# Side-chain swaps in a nanobody against a TfoX N-terminal domain protein

The site on this target, a TfoX N-terminal domain-containing protein from Comamonadaceae, mixes aromatic rings with basic side chains and exposed backbone. A binder has to cover the greasy parts without stranding polar groups away from water or a partner. Every structure and binding verdict here is computed, with no experiment behind it.

Target sequence: MSEASSQFVDFIVDRLSAIPRIARTRFFGGTGLSADATQFAMIMGSTVYFVVDKDTRPKYEELGSKCFAYDTKARRVQVRKYFEVPIEIIEDHEALAALARESVLVAQSLKKKPAGKRA

Starting nanobody: EVQLVESGGGLVQPGGSLTLSCAASGFTVDTHPMAWYRQAPGKKRELVAGVMGIRDIFYMDSVKGRFTISRDNAKNSVYLQMNSLRAEDTAVYYCAALFFFFAKGDEYYWGQGTLVTVSS

A model of the two together, with the target as the first chain:
């Protein structure tokens, strides 16, 4: 997975103007995008991923999107809460804004207190 | 039950080397993204190096060519080899594991940190 360029990240953030005050964090060769301290998107290479749940995932699958995945020695890990945002959506102002707002709401609804975590 | 324990920090002269170790328990280091972060006084915590899966490795620009992240699956450990150390590398270094939870928010698990001081 290639590291996303800062120019590509800037472009995507500009396209997400419907979401106010987007915060960026670097992680694992990519960039996480957060609203109100909750990550709703990540950019890995040149691919943008939004957060889905069981109710919103079928929409992404109908568009042909795949979830984020990576290979380990033992198995392919599929991160089924992060799905690709197709380029045709990124280029459609209204469609992108709708999916981005949905992603923020889904991400917020998934957030819960960690159980048994140690510092 | 997830625990990360860092070791190997210390005082070193500029140009010197250190190896940091992170022993993990409660999961296996090859199945989750693993990273080293650092935090200097008065600064925000920043990603130094990370590894995900077999081939996805990241380094921040200022450490490329000087630092190497690696894993030893038999010891369930992650290492950071730091060479050509500079004063700007002085910080507390944290090992982190990223868990993608489907039914709740993603979580980072952190060790308690190990101090690296680079001074003459």
């Amino acid at each position: 997975m290639s590291e996303a360029s800062s120019q590509f990240v800037d472009f995507i953030v500009d396209r997400l103007s419907a979401i106010p005050r987007i915060a960026r964090t670097r992680f694992f060769g990519g960039t996480g995008l957060s609203a109100d301290a909750t990550q709703f998107a990540m950019i890995m290479g040149s691919t943008v991923y939004f957060v889905v749940d069981k109710d919103t995932r079928p929409k992404y699958e109908e568009l042909g999107s795949k979830c984020f995945a990576y290979d380990t020695k033992a198995r392919r890990v599929q991160v089924r809460k992060y799905f690709e945002v197709p380029i045709e959506i990124i280029e459609d102002h209204e469609a992108l804004a709708a999916l981005a707002r949905e992603s923020v709401l889904v991400a917020q609804s998934l957030k819960k207190k960690p159980a048994g975590k140690r510092a | 039950e997830v625990q990360l324990v860092e070791s190997g920090g210390g005082l070193v002269q500029p140009g010197g080397s250190l190896t940091l170790s992170c022993a993990a328990s409660g999961f296996t280091v090859d199945t989750h993204p693993m990273a080293w972060y650092r935090q200097a006084p008065g600064k925000k915590r920043e990603l130094v190096a990370g590894v995900m899966g077999i081939r996805d490795i990241f380094y921040m620009d200022s450490v490329k060519g000087r630092f190497t992240i690696s894993r030893d699956n038999a010891k369930n450990s992650v290492y950071l080899q730091m060479n050509s150390l500079r004063a700007e590398d002085t910080a507390v270094y944290y090992c982190a594991a990223l868990f993608f939870f489907f039914a709740k928010g993603d979580e980072y698990y952190w060790g308690q940190g190990t101090l690296v001081t680079v001074s003459s």

Numbering runs sequentially along each chain, without an antibody scheme. Each step edits the parent, the best design so far, and is compared with it.

## Step 1: p.Ala35Val + p.Gly50Ile

Binder Ala35 in CDR1 rests against target Phe28, which Gly50 in CDR2 only grazes. Predicted binding is weaker, and the starting design remains the parent. The variant has no reliable pose, so crowding of Phe28 by the branched side chains is only a guess.

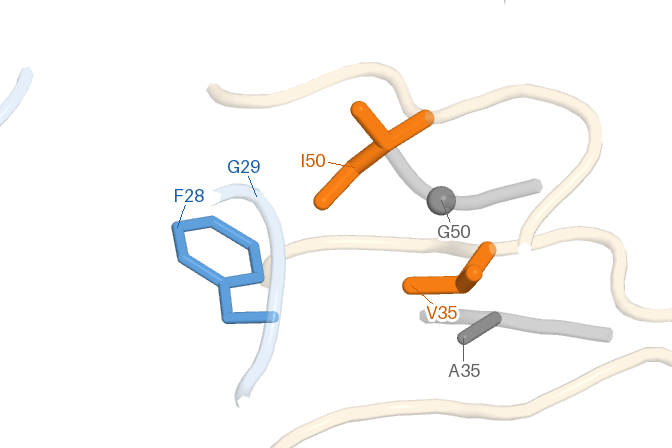
The p.Ala35Val + p.Gly50Ile swaps, with old side chains in gray, new ones in orange, and target Phe28 and Gly29 in blue. Each close-up shows one of several predicted models, with close polar atoms joined by dashes; the text follows the consensus of the predictions, so the two can differ.

## Step 2: p.Asp56Asn + p.Ala103Asp

Asp56 in CDR2 lies against target Met1 and hydrogen-bonds to its backbone, while Ala103 in CDR3 brushes target Leu110. The pair outperforms the parent in silico and is carried forward.

Asn56 keeps the Met1 contacts, and Asp103 skims target Leu110 and Lys113. Elsewhere, binder Asp30 gains a hydrogen bond to the target's Lys73 backbone, and the binder's Phe101 backbone gains one to target Lys81. These may explain the gain, though neither swap can be credited alone.

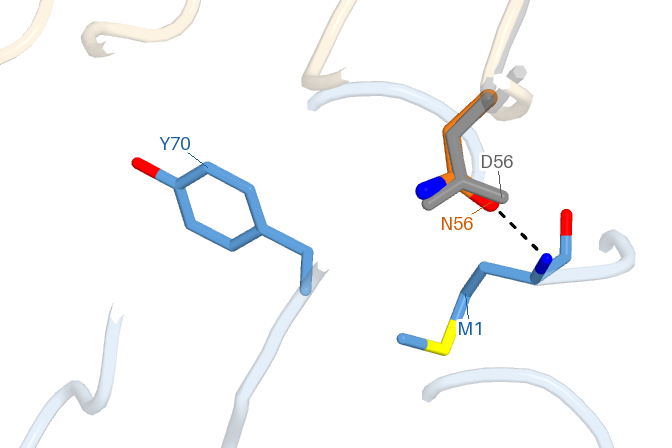
The p.Asp56Asn swap with target Met1 and Tyr70.

## Step 3: p.Phe58Trp

Phe58 in CDR2 sits against target Glu3, Arg26 and Gly29. Computed binding goes up, and this variant becomes the parent. Trp58 keeps Arg26 and Gly29 and trades Glu3 for target Met1. The more polar, electron-rich indole may be a better neighbor for the arginine's positive charge.

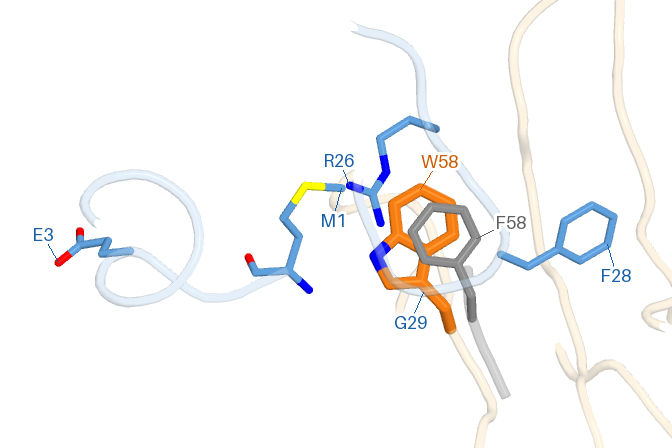
The p.Phe58Trp swap among target Met1, Glu3, Arg26, Phe28 and Gly29.

## Step 4: p.Asp30Tyr + p.Asn56His

Asp30 in CDR1 grips a target loop, hydrogen-bonding to Thr72 and the backbone of Lys73 and Ala74 while leaning on Lys73. Asn56 in CDR2 now only grazes target Phe28. Predicted binding is much weaker.

Tyr30 hardly reaches the loop, and His56 brushes target Phe28, Met44 and Tyr70. A bulky phenol probably cannot replace a compact carboxylate that accepts several hydrogen bonds.

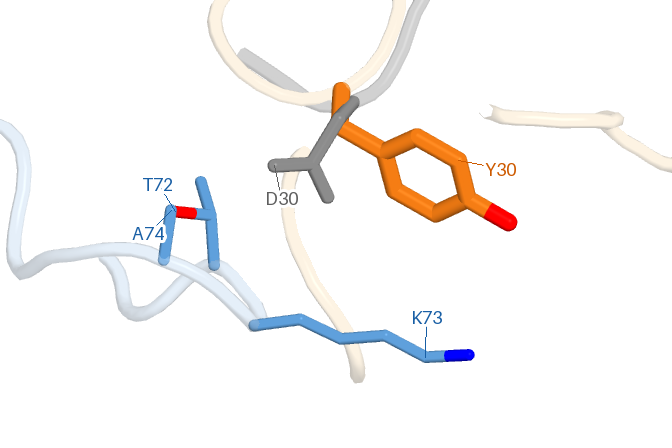
The p.Asp30Tyr swap beside target Thr72, Lys73 and Ala74.

## Step 5: p.Met34Glu + p.Phe102Trp

Met34 in CDR1 has marginal contact with target Phe28, as does Phe102 in CDR3 with target Arg57. The variant underperforms in silico. Glu34 stays marginal, Trp102 meets target Arg80 and Ala119, and binder Asp30 stops leaning on target Lys73. Position 34 usually faces a nanobody's core, where a charge could cost more than the new packing returns.

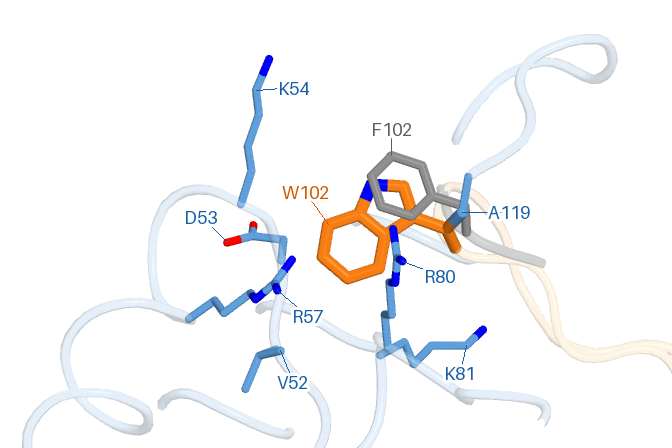
The p.Phe102Trp swap with target residues including Arg57, Arg80 and Ala119.

## Step 6: p.Pro33Met + p.Asn56Met

Pro33 in CDR1 presses on target Phe28, and Asn56 in CDR2 skims it. Computed binding goes down sharply. Met33 still meets the ring, Met56 grazes it and target Met44, and binder Leu47 and Trp58 move against it. Binder Tyr108 loses Phe28, while binder Asp30 and Ile54 lose their packing with target Lys73. Removing the rigid proline may loosen CDR1, though either swap could be responsible.

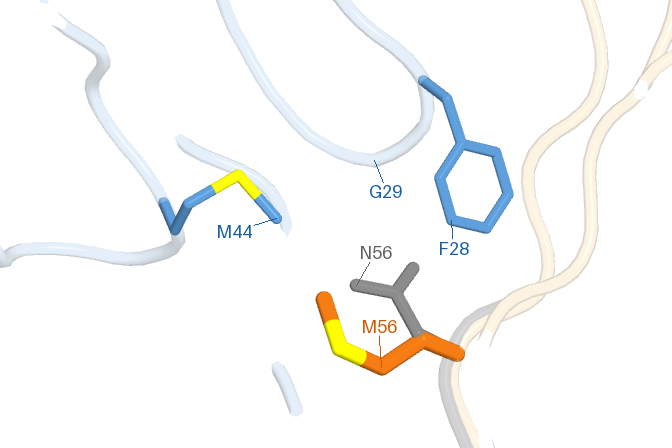
The p.Asn56Met swap near target Phe28, Gly29 and Met44.

## Step 7: p.Ala35Gly + p.Asn56Glu

Ala35 in CDR1 sets its methyl against target Phe28, which Asn56 in CDR2 scarcely reaches. Together the swaps are expected to hurt badly. Gly35 nearly loses the ring, Glu56 hydrogen-bonds to target Ser2, and binder Leu47 picks up target Phe27. Binder Asp30 releases target Thr72 and Lys73, which, with the missing methyl, plausibly outweighs the additions.

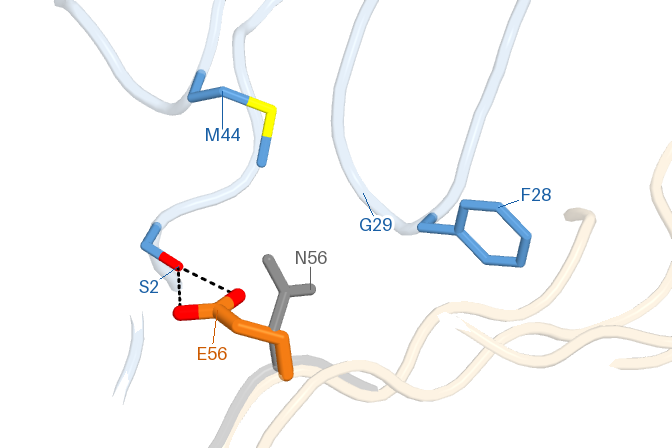
The p.Asn56Glu swap with target Ser2, Phe28, Gly29 and Met44.

## Step 8: p.Asp30Ser + p.Lys104Trp

Asp30 in CDR1 holds the target's Thr72–Ala74 loop, and the backbone of Lys104 in CDR3 hydrogen-bonds to target Lys81. The variant underperforms in silico by a wide margin. Ser30 merely brushes Thr72. Trp104 lies on target Lys113 and Pro114 without the Lys81 bond, and binder Asp106 settles against target Tyr82. The added packing seems a poor exchange for the lost hydrogen bonds.

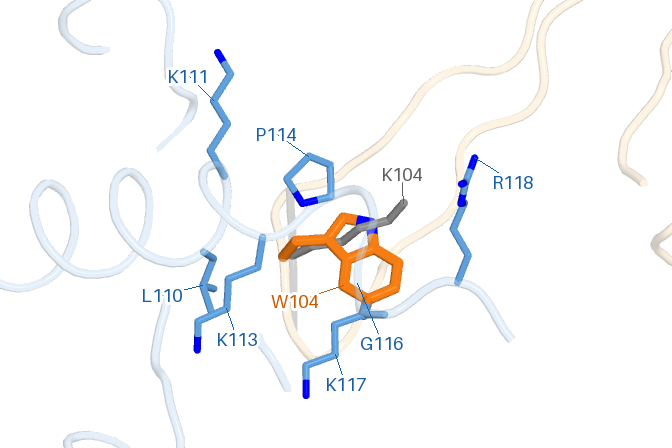
The p.Lys104Trp swap with target residues including Leu110, Lys113 and Pro114.

## Step 9: p.Ala35Tyr + p.Gly105Asp

Ala35 in CDR1 contacts target Phe28, and Gly105 in CDR3 shares a backbone-to-backbone hydrogen bond with target Leu110. Computed binding goes down. Asp105 keeps that bond and adds contact with target Lys111. Tyr35 meets Phe28, as do binder Met52 and Asn56, but binder Pro33, Leu98 and Tyr108 lose it. The large tyrosine may displace the target ring from its usual seat.

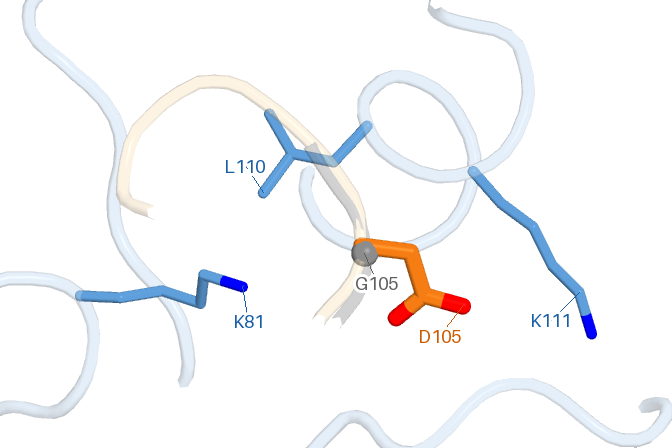
The p.Gly105Asp swap beside target Lys81, Leu110 and Lys111.

## Step 10: p.Phe102Met + p.Asp106Leu

In CDR3, Phe102 grazes target Arg57, while Asp106 forms a salt bridge with target Lys81 and a hydrogen bond with target Tyr82. Predicted binding is far weaker. No dependable pose emerges, so the new contacts are unknown. A leucine side chain can make neither polar interaction, a likely source of the loss.

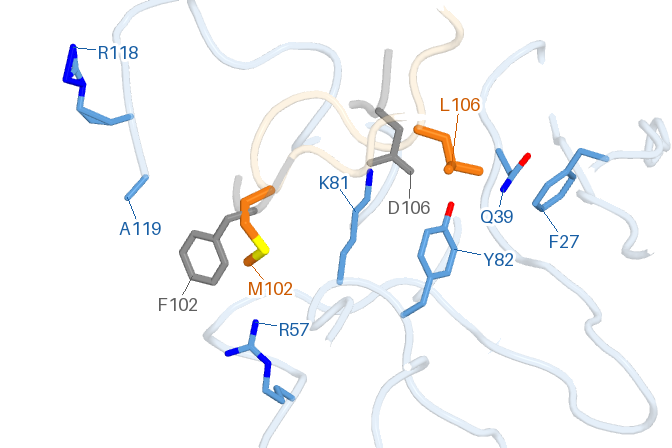
The p.Phe102Met + p.Asp106Leu swaps with target residues including Arg57, Lys81 and Tyr82.

## Step 11: p.Trp58Asp + p.Phe101Pro

Trp58 in CDR2 covers target Met1, Arg26 and Gly29. Phe101 in CDR3 rests on target Arg118 and bonds through its backbone to target Lys81. Predicted binding is stronger, and both swaps enter the parent.

The pose shifts. Asp58 keeps Gly29 and forms a salt bridge with Arg26, as does the binder's framework Asp61. Pro101 retains the Lys81 bond but not Arg118. Target Phe28 loses binder Tyr108, gains binder Met52, and hydrogen-bonds through its backbone to binder Asn56. Charge pairing may suit Arg26 even better than an indole, and proline may stiffen CDR3, but the effects are not separated.

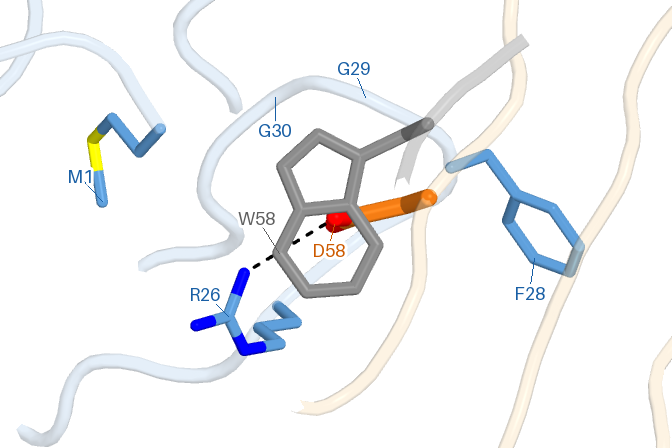
The p.Trp58Asp swap with target Met1, Arg26, Phe28, Gly29 and Gly30.

## Step 12: p.Gly53Ser + p.Lys104Asn

Gly53 in CDR2 skims target Tyr70, Asp71 and Thr72, and Lys104 in CDR3 bonds through its backbone to target Lys81. Computed binding drops steeply. Asn104 keeps the bond, Ser53 brushes only Asp71, and binder Pro33 gains Tyr70. Binder Asp30 lets go of target Thr72 and Lys73, suggesting that a side chain at binder position 53 disturbs the neighboring grip.

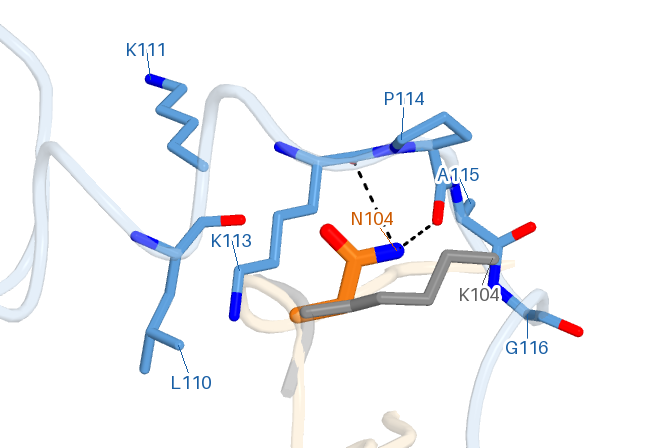
The p.Lys104Asn swap with target residues including Leu110, Lys111 and Lys113.

## Step 13: p.Asp30Ser + p.Gly105Thr

Asp30 in CDR1 engages the target's Thr72–Ala74 loop, and Gly105 in CDR3 pairs with the backbone of target Leu110. This combination is expected to hurt greatly. Ser30 only grazes Thr72, and Thr105 loses the backbone bond, skimming target Lys81, Leu110 and Lys111. The binder's Asn56 hydrogen bond and Asp61 salt bridge also disappear. Weakening both anchors probably loosens the wider interface.

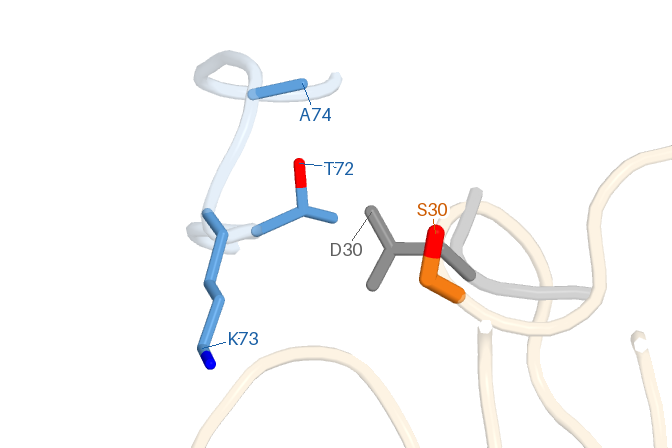
The p.Asp30Ser swap beside target Thr72, Lys73 and Ala74.

## Step 14: p.Met52Arg + p.Ile54Val

In CDR2, Met52 nestles among target Phe28, Phe68 and Tyr70, while Ile54 lies along target Asp71 and Thr72, pairing backbones with Asp71. In silico, the variant heavily underperforms.

Both new residues keep those contacts, and Val54 adds target Lys73. Binder Pro33 and Asp106 gain packing with target Tyr70 and Tyr82, respectively, but binder Asp30 loses Thr72 and Lys73. That loss and the cost of burying a charge are plausible causes.

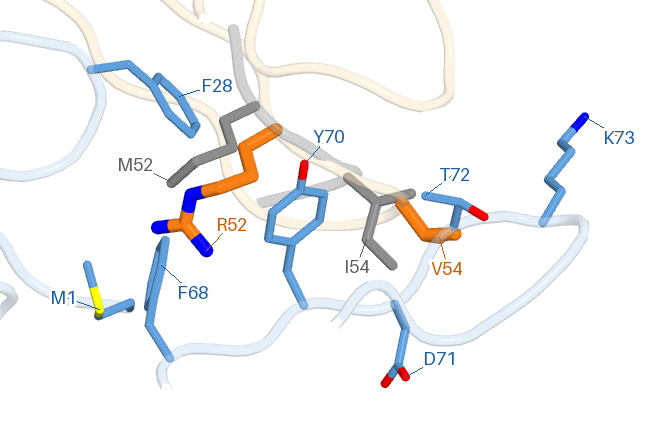
The p.Met52Arg + p.Ile54Val swaps with target residues including Phe28, Phe68, Tyr70 and Asp71.

## Step 15: p.Ile57Asn + p.Leu98Phe

Ile57 in CDR2 brushes target Gly29, and Leu98 in CDR3 spans target Phe27 and Phe28. Predicted binding is weaker. Asn57 finds no lasting partner, Phe98 holds only Phe28, and the binder's Asn56 hydrogen bond and Asp61 salt bridge are lost. A flat ring may fit the two phenylalanines less well than leucine does.

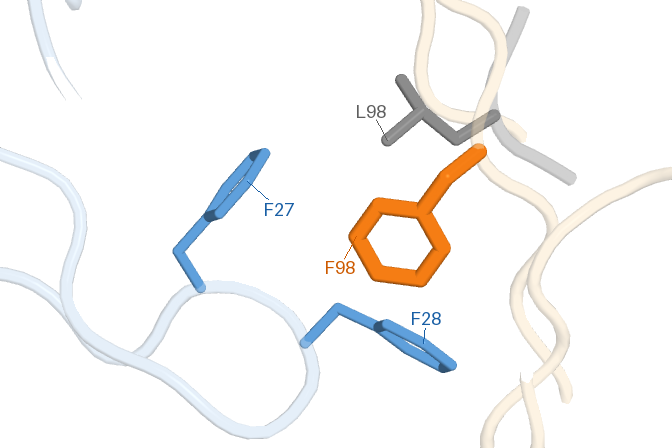
The p.Leu98Phe swap with target Phe27 and Phe28.

## Step 16: p.Thr31Gly + p.Tyr108His

Thr31 in CDR1 touches target Val77 and bonds through its backbone to target Tyr70. Tyr108 in CDR3 grazes target Phe27 and Phe28. Computed binding goes down.

Gly31 keeps the bond but loses Val77, and His108 has no stable contact. Binder Asp103 gains a hydrogen bond to the target's Lys54 backbone, while binder Pro101 loses its bond to target Lys81. Reduced packing and a more flexible CDR1 may contribute.

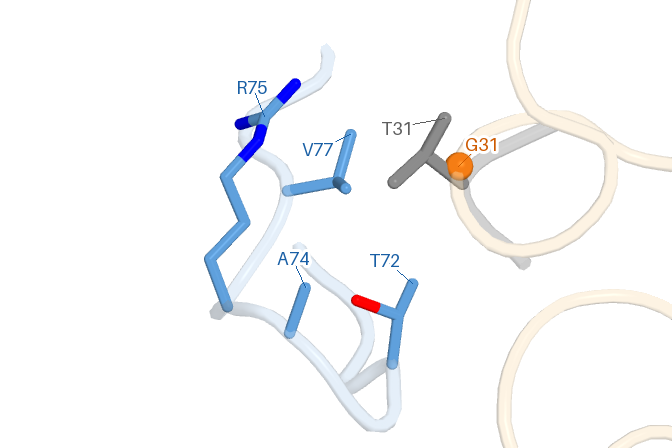
The p.Thr31Gly swap near target Thr72, Ala74, Arg75 and Val77.

## Step 17: p.Gly53Thr

Gly53 in CDR2 lightly touches target Tyr70, Asp71 and Thr72. This lone swap makes predicted binding much weaker. Thr53 settles against Tyr70, but binder Asp30 releases target Thr72 and Lys73, as it does in the Ser53 variant. Glycine probably provides the room or backbone shape that this grip requires.

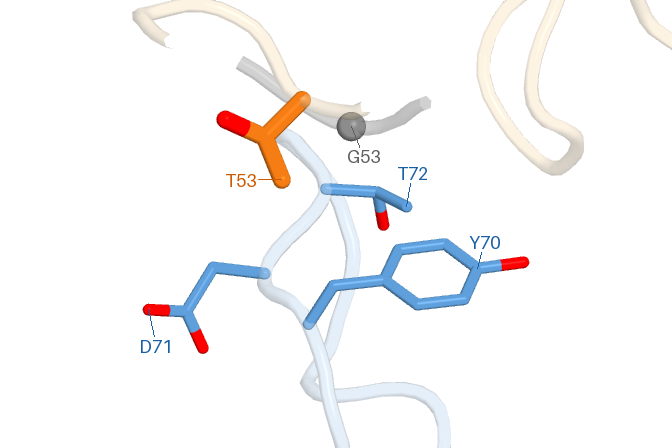
The p.Gly53Thr swap beside target Tyr70, Asp71 and Thr72.

## The resulting design

The best design comes from step 11 and carries p.Asp56Asn + p.Phe58Asp + p.Phe101Pro + p.Ala103Asp relative to the start. It far outperforms the start in silico, and its interface is predicted with confidence.

Final sequence: EVQLVESGGGLVQPGGSLTLSCAASGFTVDTHPMAWYRQAPGKKRELVAGVMGIRNIDYMDSVKGRFTISRDNAKNSVYLQMNSLRAEDTAVYYCAALFFPFDKGDEYYWGQGTLVTVSS

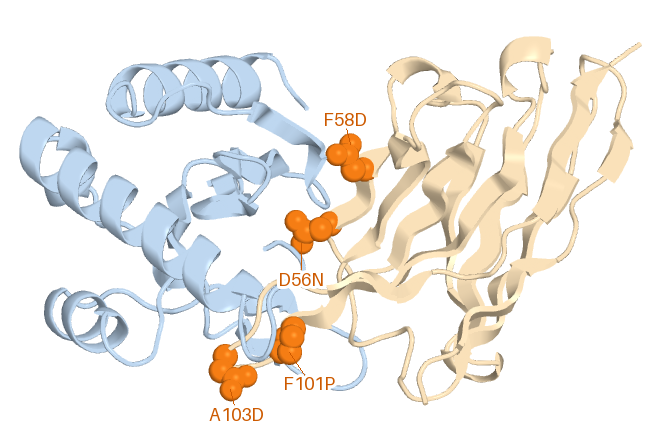
The whole final complex, with the target in pale blue, the binder in pale orange, and side chains that differ from the start as orange spheres.

## What this target wants from a binder

The predictions favor a snug nonpolar seat for target Phe28, built from binder Pro33, Ala35, Met52 and Leu98, with binder Phe100 covering target Phe27, Val79, Lys81 and Tyr82. Variants with larger or smaller residues at binder position 35 all underperform, although each carries a second swap.

Around that seat, they favor short acidic side chains. Binder Asp30 holds the target's Thr72–Ala74 loop, binder Asp58 and Asp61 pair with target Arg26, and binder Asp106 engages target Lys81 and Tyr82. Neutral Asn56 on the binder suits the target's Phe28 backbone. The binder's own backbone supplies further hydrogen bonds at Thr31, Ile54, Pro101, Lys104 and Gly105.

The clearest thing to avoid is a side chain at binder position 53. Paired swaps also argue, less directly, against replacing binder Asp30, Gly105 or Asp106, or placing charges at binder positions 34 and 52. In these predictions, extra packing does not make up for losing the Asp30 hydrogen bonds.